# Improving a Minibinder One Mutation at a Time: an HD/PDEase Domain Example

The target is an HD/PDEase domain-containing protein from Chitinophaga, a member of a family named for its conserved histidine and aspartate residues. The sequence used here may be one domain of it.

Target sequence: MDLILTAQITEKYVVDLYERLTPSSLLYHNLSHTQKVVAHATEIATYYQLDEQTLFIIKAAAWFHDTGHLVAEMAVHEAASVNLMRTFMETQQISDTLIDEISRCIMVTRFPSHPQTLPESIICDADTYHFGTSEFKITDDLVREEFQLRLCRQFPDWYEGALGLLKSHHFFTTYCQKKLDSGKFNNILYIEKKLENRSV

The binder is a 77-residue minibinder built from three helices.

Starting binder sequence: MTVDELLISARDEFEEVLKNNDISEEEREERLDEFEEEMKEIIQEMKDDGKSEEQIKKQAADIFYIFLYFRGGAPKQ

Structure prediction before any mutation:
Amino acid sequence: MDLILTAQITEKYVVDLYERLTPSSLLYHNLSHTQKVVAHATEIATYYQLDEQTLFIIKAAAWFHDTGHLVAEMAVHEAASVNLMRTFMETQQISDTLIDEISRCIMVTRFPSHPQTLPESIICDADTYHFGTSEFKITDDLVREEFQLRLCRQFPDWYEGALGLLKSHHFFTTYCQKKLDSGKFNNILYIEKKLENRSV
Amino acid sequence: MTVDELLISARDEFEEVLKNNDISEEEREERLDEFEEEMKEIIQEMKDDGKSEEQIKKQAADIFYIFLYFRGGAPKQ
């Protein structure tokens, strides 16, 4: 099997899914987010000089990891993503062993994450990469607005939740720890200041 | 699955998360009781608003997902 060709077909297939199926309520969990996760996963995997097959697994997982939001409720979106990925990869004659590896990389993105392998750690860090960047202020607002639209419910304690999330979160790869820990610390300070000002 | 079965499943899942984060048995029991009480209150609010059992199950599952998003990994302060 030509994994380079299959990766190109995978990208085109997933891009087409998002273009056809993304509802307007998916303010964060859309094609733009998925493309960023693929780019971050590729960046991290390149640092670790992973072989072609392992890179394929990570990128395929990144492409599919949120596709379940297109067809299922958020509570089960990881499992729905695995089902979409498995159905597609079977048509590409990808082995059950590789499909199972991709499946584990998708499922590990469910919070709280407990990756057991380097590929699993890479996809988790790619998915939460924005926690360590200045983009977090924007992306956190998009997640909040998306969840409020999807559930028809306000979350008045959102920033308390976001603070707990960032404090409990750890980047799993040393690459992301070195690159992103200081940015995450700055985002924690930002939320703490925001909470102090609101309580006054 | 019923709303009651969903709540049991959610409590079981949260307990496994707390065990994986090395939360003590005493603290686990306290957090599980608080979680269950909070979810029952939310479920009752939806019933009072006239939502159907199917609507309640879907929203409760998604609220539990958001609960894990924020609270699943953090030790209680």

The structures and the binding outcomes described below all come from computer models; nothing was measured in a laboratory.

The site on the target combines helices and loops. One edge holds target residues Glu73, Met74, Ala75, His77 and Glu78. Beside it lies a loop with Arg110, Phe111 and Pro112. A greasy region includes Phe147, Leu151, Phe155, Trp158 and Leu165, next to the small residues Gly161, Ala162 and Gly164, while Arg153 adds positive charge. The binder's third helix covers most of this surface: its Asp62, Tyr65, Ile66, Tyr69 and Phe70 all touch the target in the starting model. Helix 1 contributes Glu13, which pairs with target Arg110, and Val17, which rests on target Pro112.

Each candidate below carried one mutation and was compared with the reference, meaning the best design so far. The starting binder was the first reference.

Trial 1. The mutation was aspartate in place of Tyr65, on helix 3, and predicted affinity fell sharply. The reference was unchanged. The binder's tyrosine had lain against target Met74, Ala75, His77 and Arg110, whereas the model could not settle on a trustworthy placement for the candidate. A likely reason is that a short, charged side chain cannot replace the broad contact made by an aromatic ring.

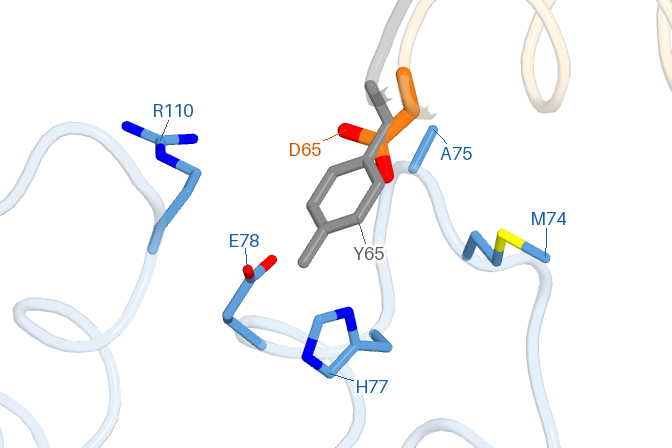
Close-up of aspartate in place of binder Tyr65 (old side chain gray, new one orange), with target Met74, Ala75, His77, Glu78 and Arg110 in blue. Throughout, dashed lines are the polar contacts of just the one model drawn; the description keeps to bonds found in a majority of the models.

Trial 2. Phenylalanine in place of Ala61, also on helix 3, was predicted to be harmful, so the reference stayed as it was. Binder Ala61 had only grazed target Ala75. The phenylalanine made fuller contact with target Ala75 and Val76, yet computed binding still went down. Perhaps the larger ring was too bulky for this spot; the contacts alone do not show why.

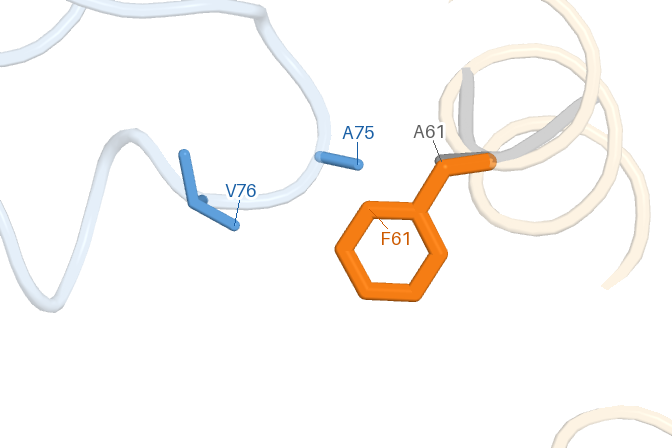
Close-up of phenylalanine in place of binder Ala61, near target Ala75 and Val76.

Trial 3. With phenylalanine in place of Tyr65, computed binding went down, though not drastically, and the reference was kept. The new ring touched the same four target residues as the old one: Met74, Ala75, His77 and Arg110. The only chemical difference is the tyrosine's hydroxyl group, so its loss probably matters, although the listed contacts do not show what the hydroxyl was doing.

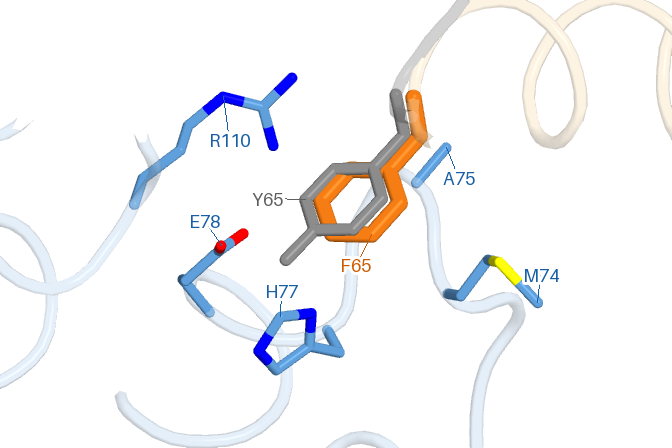
Close-up of phenylalanine in place of binder Tyr65, with target Met74, Ala75, His77, Glu78 and Arg110.

Trial 4. Methionine in place of Glu45, on helix 2, was predicted to be strongly harmful. The reference remained in place. Binder Glu45 had been only marginally close to target Arg153, and the candidate had no reliably modelled placement. Methionine removes a negative charge near a positive target residue, which may account for some of the loss.

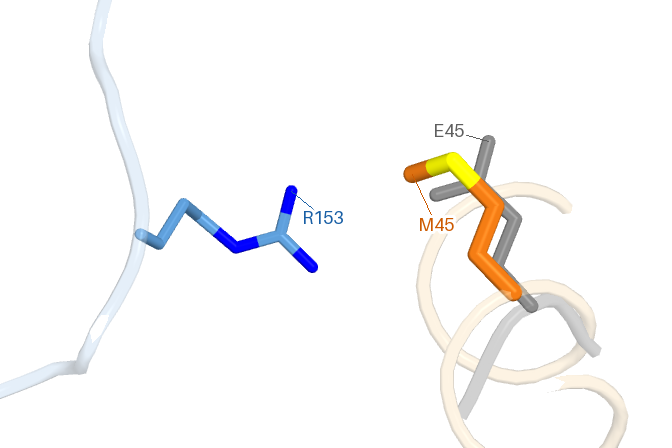
Close-up of methionine in place of binder Glu45, laid onto the earlier design's pose, with target Arg153.

Trial 5. Asparagine in place of Val17, on helix 1, was predicted to be harmless: computed binding hardly moved, and the reference did not change. Both the valine and the asparagine rested against target Pro112. The two side chains are similar in size, which may be why a polar one could stand in for a greasy one here.

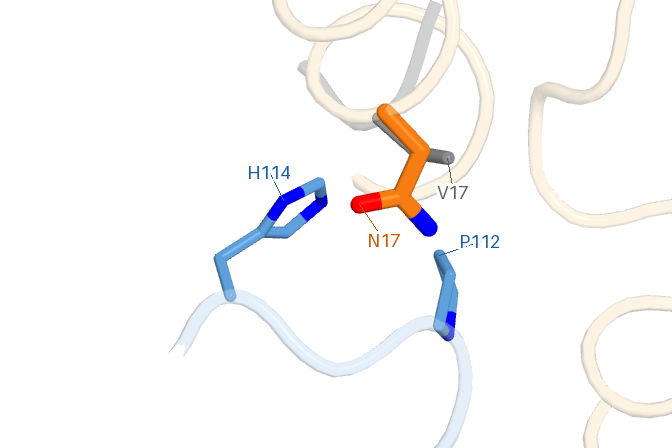
Close-up of asparagine in place of binder Val17, with target Pro112 and His114.

Trial 6. Aspartate in place of Met46, on helix 2, left predicted affinity about level, and the reference was retained. The methionine had no lasting contact with the target, while the aspartate formed a salt bridge with target Arg153. Elsewhere, binder Glu13 lost its salt bridge with target Arg110, and binder Ile63 moved from Arg153 to Phe155. Binder Gln59 also gained contact with target Leu151. The new charge pair may have been offset by the lost one.

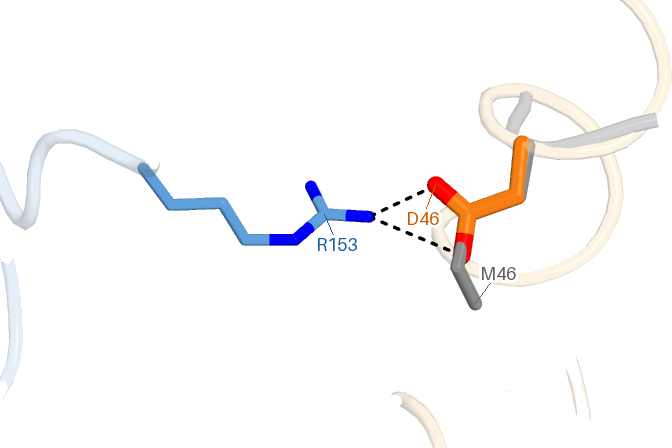
Close-up of aspartate in place of binder Met46, with target Arg153.

Trial 7. When glutamate took the place of Tyr65, predicted affinity dropped by a large margin, leaving the reference unchanged. The glutamate did form a salt bridge with target Arg110, but it also sat near the like-charged target Glu78. Of the tyrosine's other contacts, only the one with target Ala75 survived. Binder Lys58 newly touched target Glu73. One attractive charge pair probably could not make up for the lost packing and the nearby repulsion.

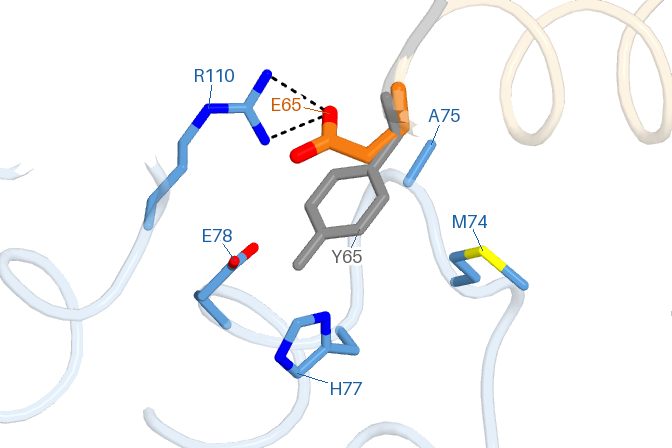
Close-up of glutamate in place of binder Tyr65, with target Met74, Ala75, His77, Glu78 and Arg110.

Trial 8. Leucine in place of Tyr65 was predicted to be harmful, and the reference held. It kept contact with target Met74 and Ala75 but no longer reached His77 or Arg110. There were also shifts nearby: binder Tyr69 gained a hydrogen bond to the backbone of target Phe111 but lost its packing on Leu165, binder Phe67 met Phe155, and binder Phe70 left Ala162. Leucine is greasy but smaller than tyrosine and has no polar end, which fits the partial loss of contact.

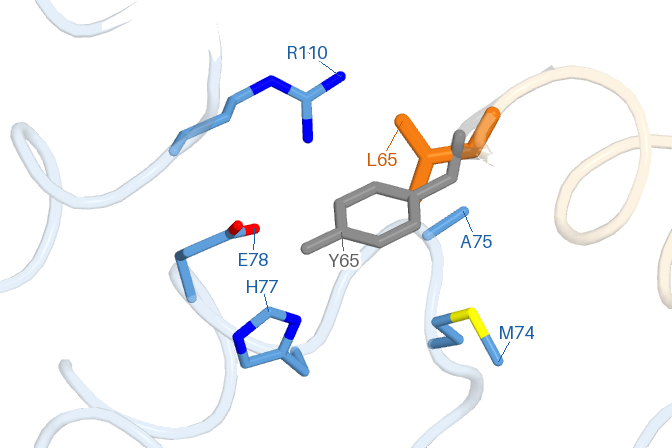
Close-up of leucine in place of binder Tyr65, with target Met74, Ala75, His77, Glu78 and Arg110.

Trial 9. Tyrosine in place of Asp62, on helix 3, sent computed binding down steeply, so the reference was not replaced. Binder Asp62 had hydrogen-bonded to the backbone of target Met74 and Ala75 and had packed against Met74 and Leu151, despite sitting near the like-charged Glu73. No dependable placement emerged for the candidate. The much larger tyrosine probably could not fit where the compact aspartate had made those bonds.

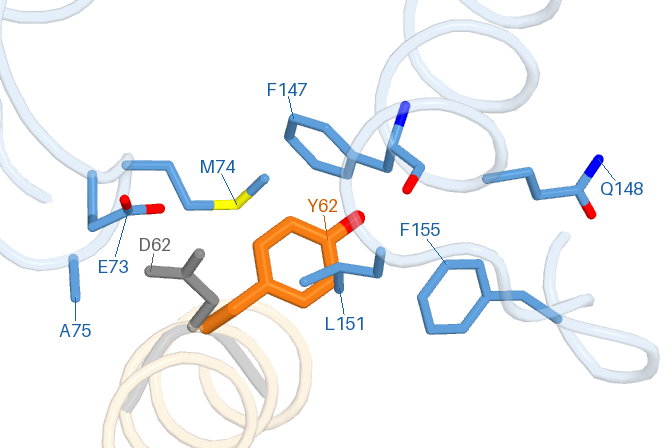
Close-up of tyrosine in place of binder Asp62, laid onto the earlier design's pose, with target Glu73, Met74, Ala75, Phe147, Gln148, Leu151 and Phe155.

Trial 10. Arginine in place of Tyr65 was predicted to be neutral, and the reference stayed put. The arginine touched target Ala75 and Arg110 and hydrogen-bonded to the backbone of target Phe111, although it shared a positive charge with Arg110. Contacts with target Met74 and His77 were gone. Binder Asn20, Ile42 and Phe67 gained contacts with target His114, Arg153 and Phe155 in turn, while binder Tyr69 lost Leu165. A long side chain with a polar end may partly stand in for tyrosine.

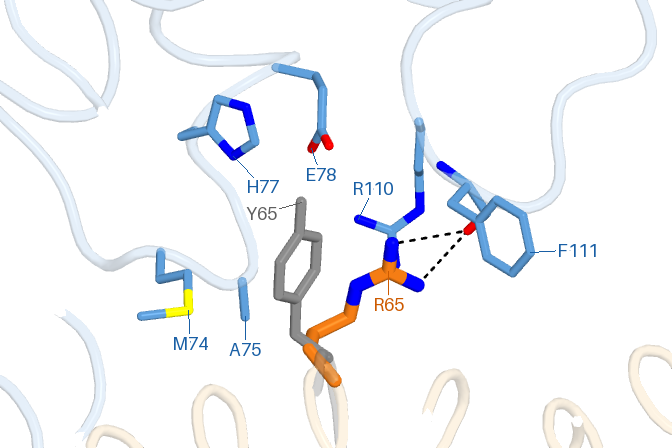
Close-up of arginine in place of binder Tyr65, with target Met74, Ala75, His77, Glu78, Arg110 and Phe111.

Trial 11. Serine in place of Asn21, on helix 1, made almost no difference to predicted affinity. The reference was kept. The asparagine had been only marginally close to target His114, and the serine had no stable contact with the target at all. With so little contact to lose, a flat result is unsurprising.

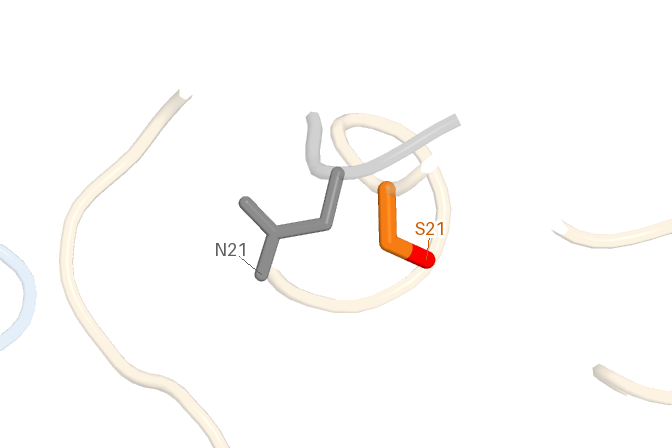
Close-up of serine in place of binder Asn21, with the old binder laid onto the new pose; no target residue is close enough to be drawn.

Trial 12. Leucine in place of Ala74, in the loop after helix 3, was predicted to be harmless, with no change of reference. Binder Ala74 had lightly brushed target Gly164 and Ser168; the leucine brushed only Ser168. Binder Lys58 gained contact with target Glu73, and binder Tyr69 with Val143. The larger greasy side chain apparently found no useful surface of its own.

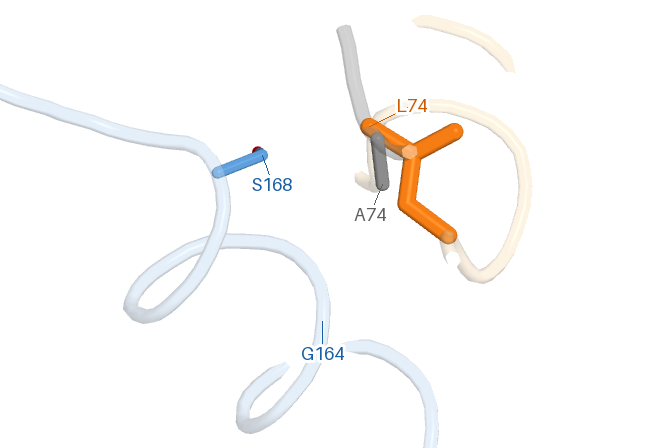
Close-up of leucine in place of binder Ala74, with target Gly164 and Ser168.

Trial 13. Serine in place of Tyr65 caused a large fall in predicted affinity, and the reference stood. Of the tyrosine's four target partners, the serine kept only Ala75. Serine does carry a hydroxyl group, but it is probably too small to span the surface that the tyrosine covered.

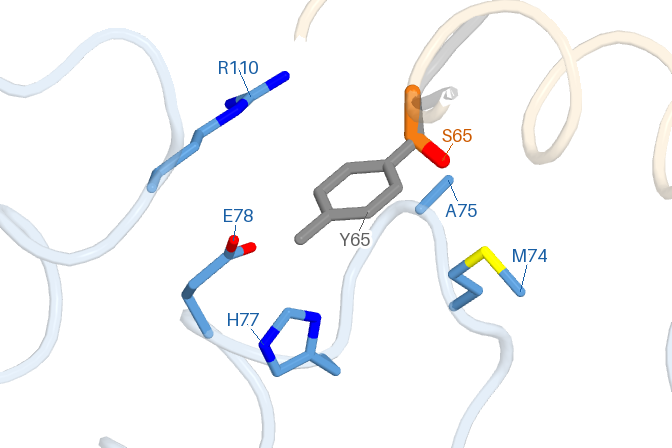
Close-up of serine in place of binder Tyr65, with target Met74, Ala75, His77, Glu78 and Arg110.

Trial 14. Alanine in place of Tyr65 was predicted to be severely harmful; the reference was again left alone. The model gave no placement firm enough to compare contacts in detail. Alanine removes nearly the whole side chain, so the loss of the tyrosine's contacts with target Met74, Ala75, His77 and Arg110 is a reasonable explanation.

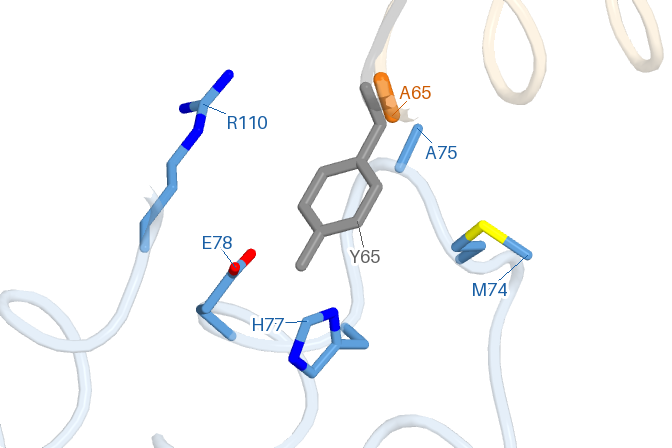
Close-up of alanine in place of binder Tyr65, with target Met74, Ala75, His77, Glu78 and Arg110.

Trial 15. Leucine in place of Phe70, near the end of helix 3, was predicted to be helpful, and this candidate became the new reference. The leucine kept contact with target Trp158 and Gly161, gained Phe155 and gave up Ala162. Other contacts shifted too: binder Asn20 and Ile42 reached target His114 and Arg153, and the backbone of binder Ala74 bonded to that of Gly164, while binder Tyr65 lost His77 and binder Tyr69 lost Phe111. Perhaps a smaller greasy side chain suits this surface better than a bulky ring.

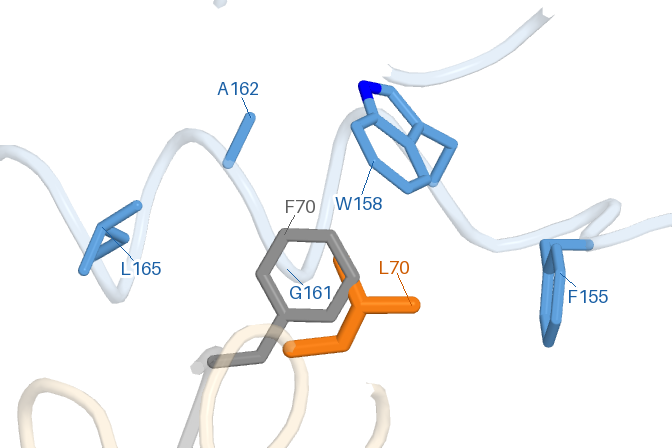
Close-up of leucine in place of binder Phe70, with target Phe155, Trp158, Gly161, Ala162 and Leu165.

Trial 16. Arginine in place of Asp49, on helix 2, was added to the reference carrying Leu70. Predicted affinity rose again, and the candidate with both mutations became the reference. Neither the aspartate nor the arginine had a lasting contact with the target. Binder Gln59 gained a hydrogen bond to the backbone of target Leu151, and binder Tyr65 and Tyr69 regained His77 and Phe111. Against that, binder Asn20, Leu70 and Arg71 lost contacts with His114, Phe155 and Asp157. These mixed shifts do not explain the gain.

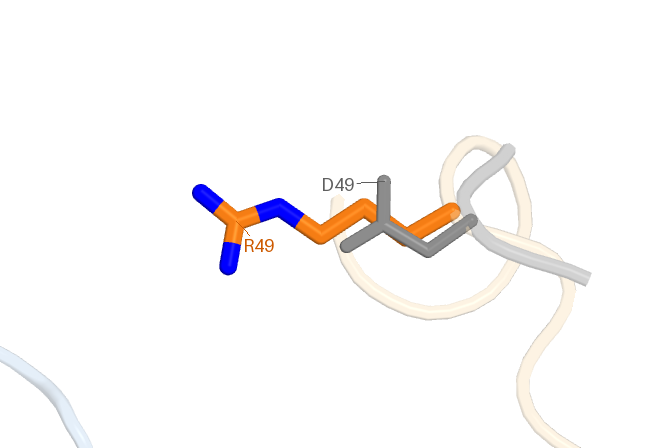
Close-up of arginine in place of binder Asp49; no target residue is close enough to be drawn.

Trial 17. Valine in place of Ile42, on helix 2, was tried on the reference carrying Leu70 and Arg49. Computed binding went down sharply, and that reference was retained. The isoleucine had packed against target Arg153, which the valine scarcely reached. Binder Ile63, Phe67 and Leu70 gained greasy contacts, but binder Gln59, Tyr65 and Tyr69 each lost one. Valine is slightly shorter, which fits the weaker contact, though so large a drop from so small a change is not fully explained.

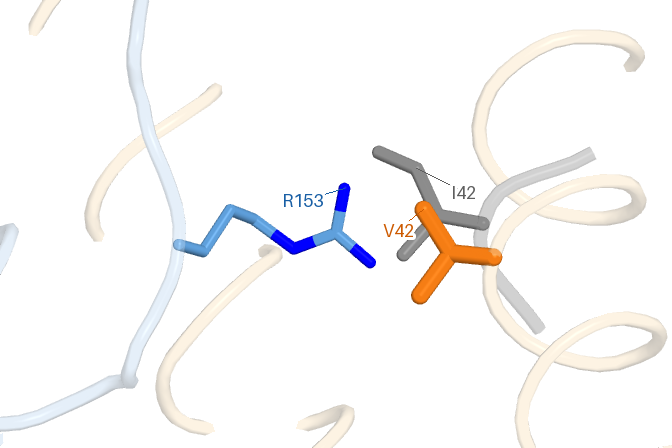
Close-up of valine in place of binder Ile42, with target Arg153.

The best design overall was therefore the starting binder with two mutations, leucine in place of Phe70 and arginine in place of Asp49. Its predicted affinity was far higher than that of the start.

Final binder sequence: MTVDELLISARDEFEEVLKNNDISEEEREERLDEFEEEMKEIIQEMKDRGKSEEQIKKQAADIFYIFLYLRGGAPKQ

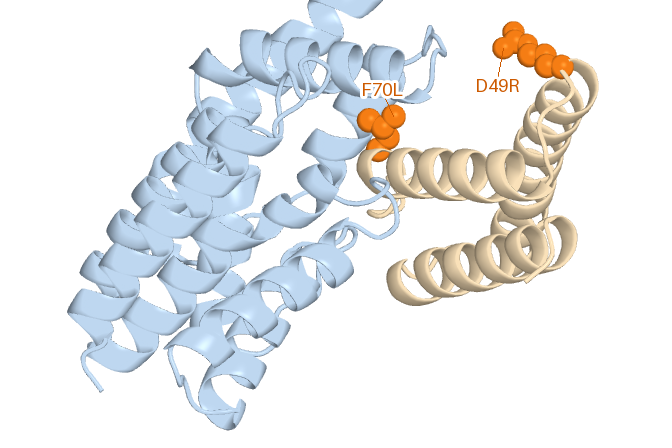
The whole final complex, with the target in pale blue, the binder in pale orange and the side chains that differ from the start as orange spheres.

What does this target want from a binder? The predictions favor a third helix that carries most of the interface. At position 65 they favor tyrosine, which is large, aromatic and tipped with a hydroxyl. Arginine came out about equal, phenylalanine and leucine were worse, and small or negatively charged side chains were much worse. At position 62, a compact aspartate that can bond to the backbone of target Met74 and Ala75 is preferred to a bulky tyrosine. Position 61 is best kept small, and position 70 favors leucine over phenylalanine against target Trp158 and Gly161.

On helix 2, the predictions favor isoleucine at position 42 and glutamate at position 45, both facing target Arg153; in the final model that glutamate forms a salt bridge with it. Arginine at position 49 is favored too, for reasons the contacts do not reveal. Positions 17, 21, 46 and 74 tolerated the one change tried at each. Binder Gln59, Ile66, Tyr69 and Pro75 also touch the target in the final model, but they were never mutated, so their importance is only suggested by their contacts.

The main things to avoid are shrinking the side chain at position 65, placing a negative charge there, and crowding positions 61 and 62. Extra contacts alone are a poor guide, since some candidates gained them and were still predicted to bind less well.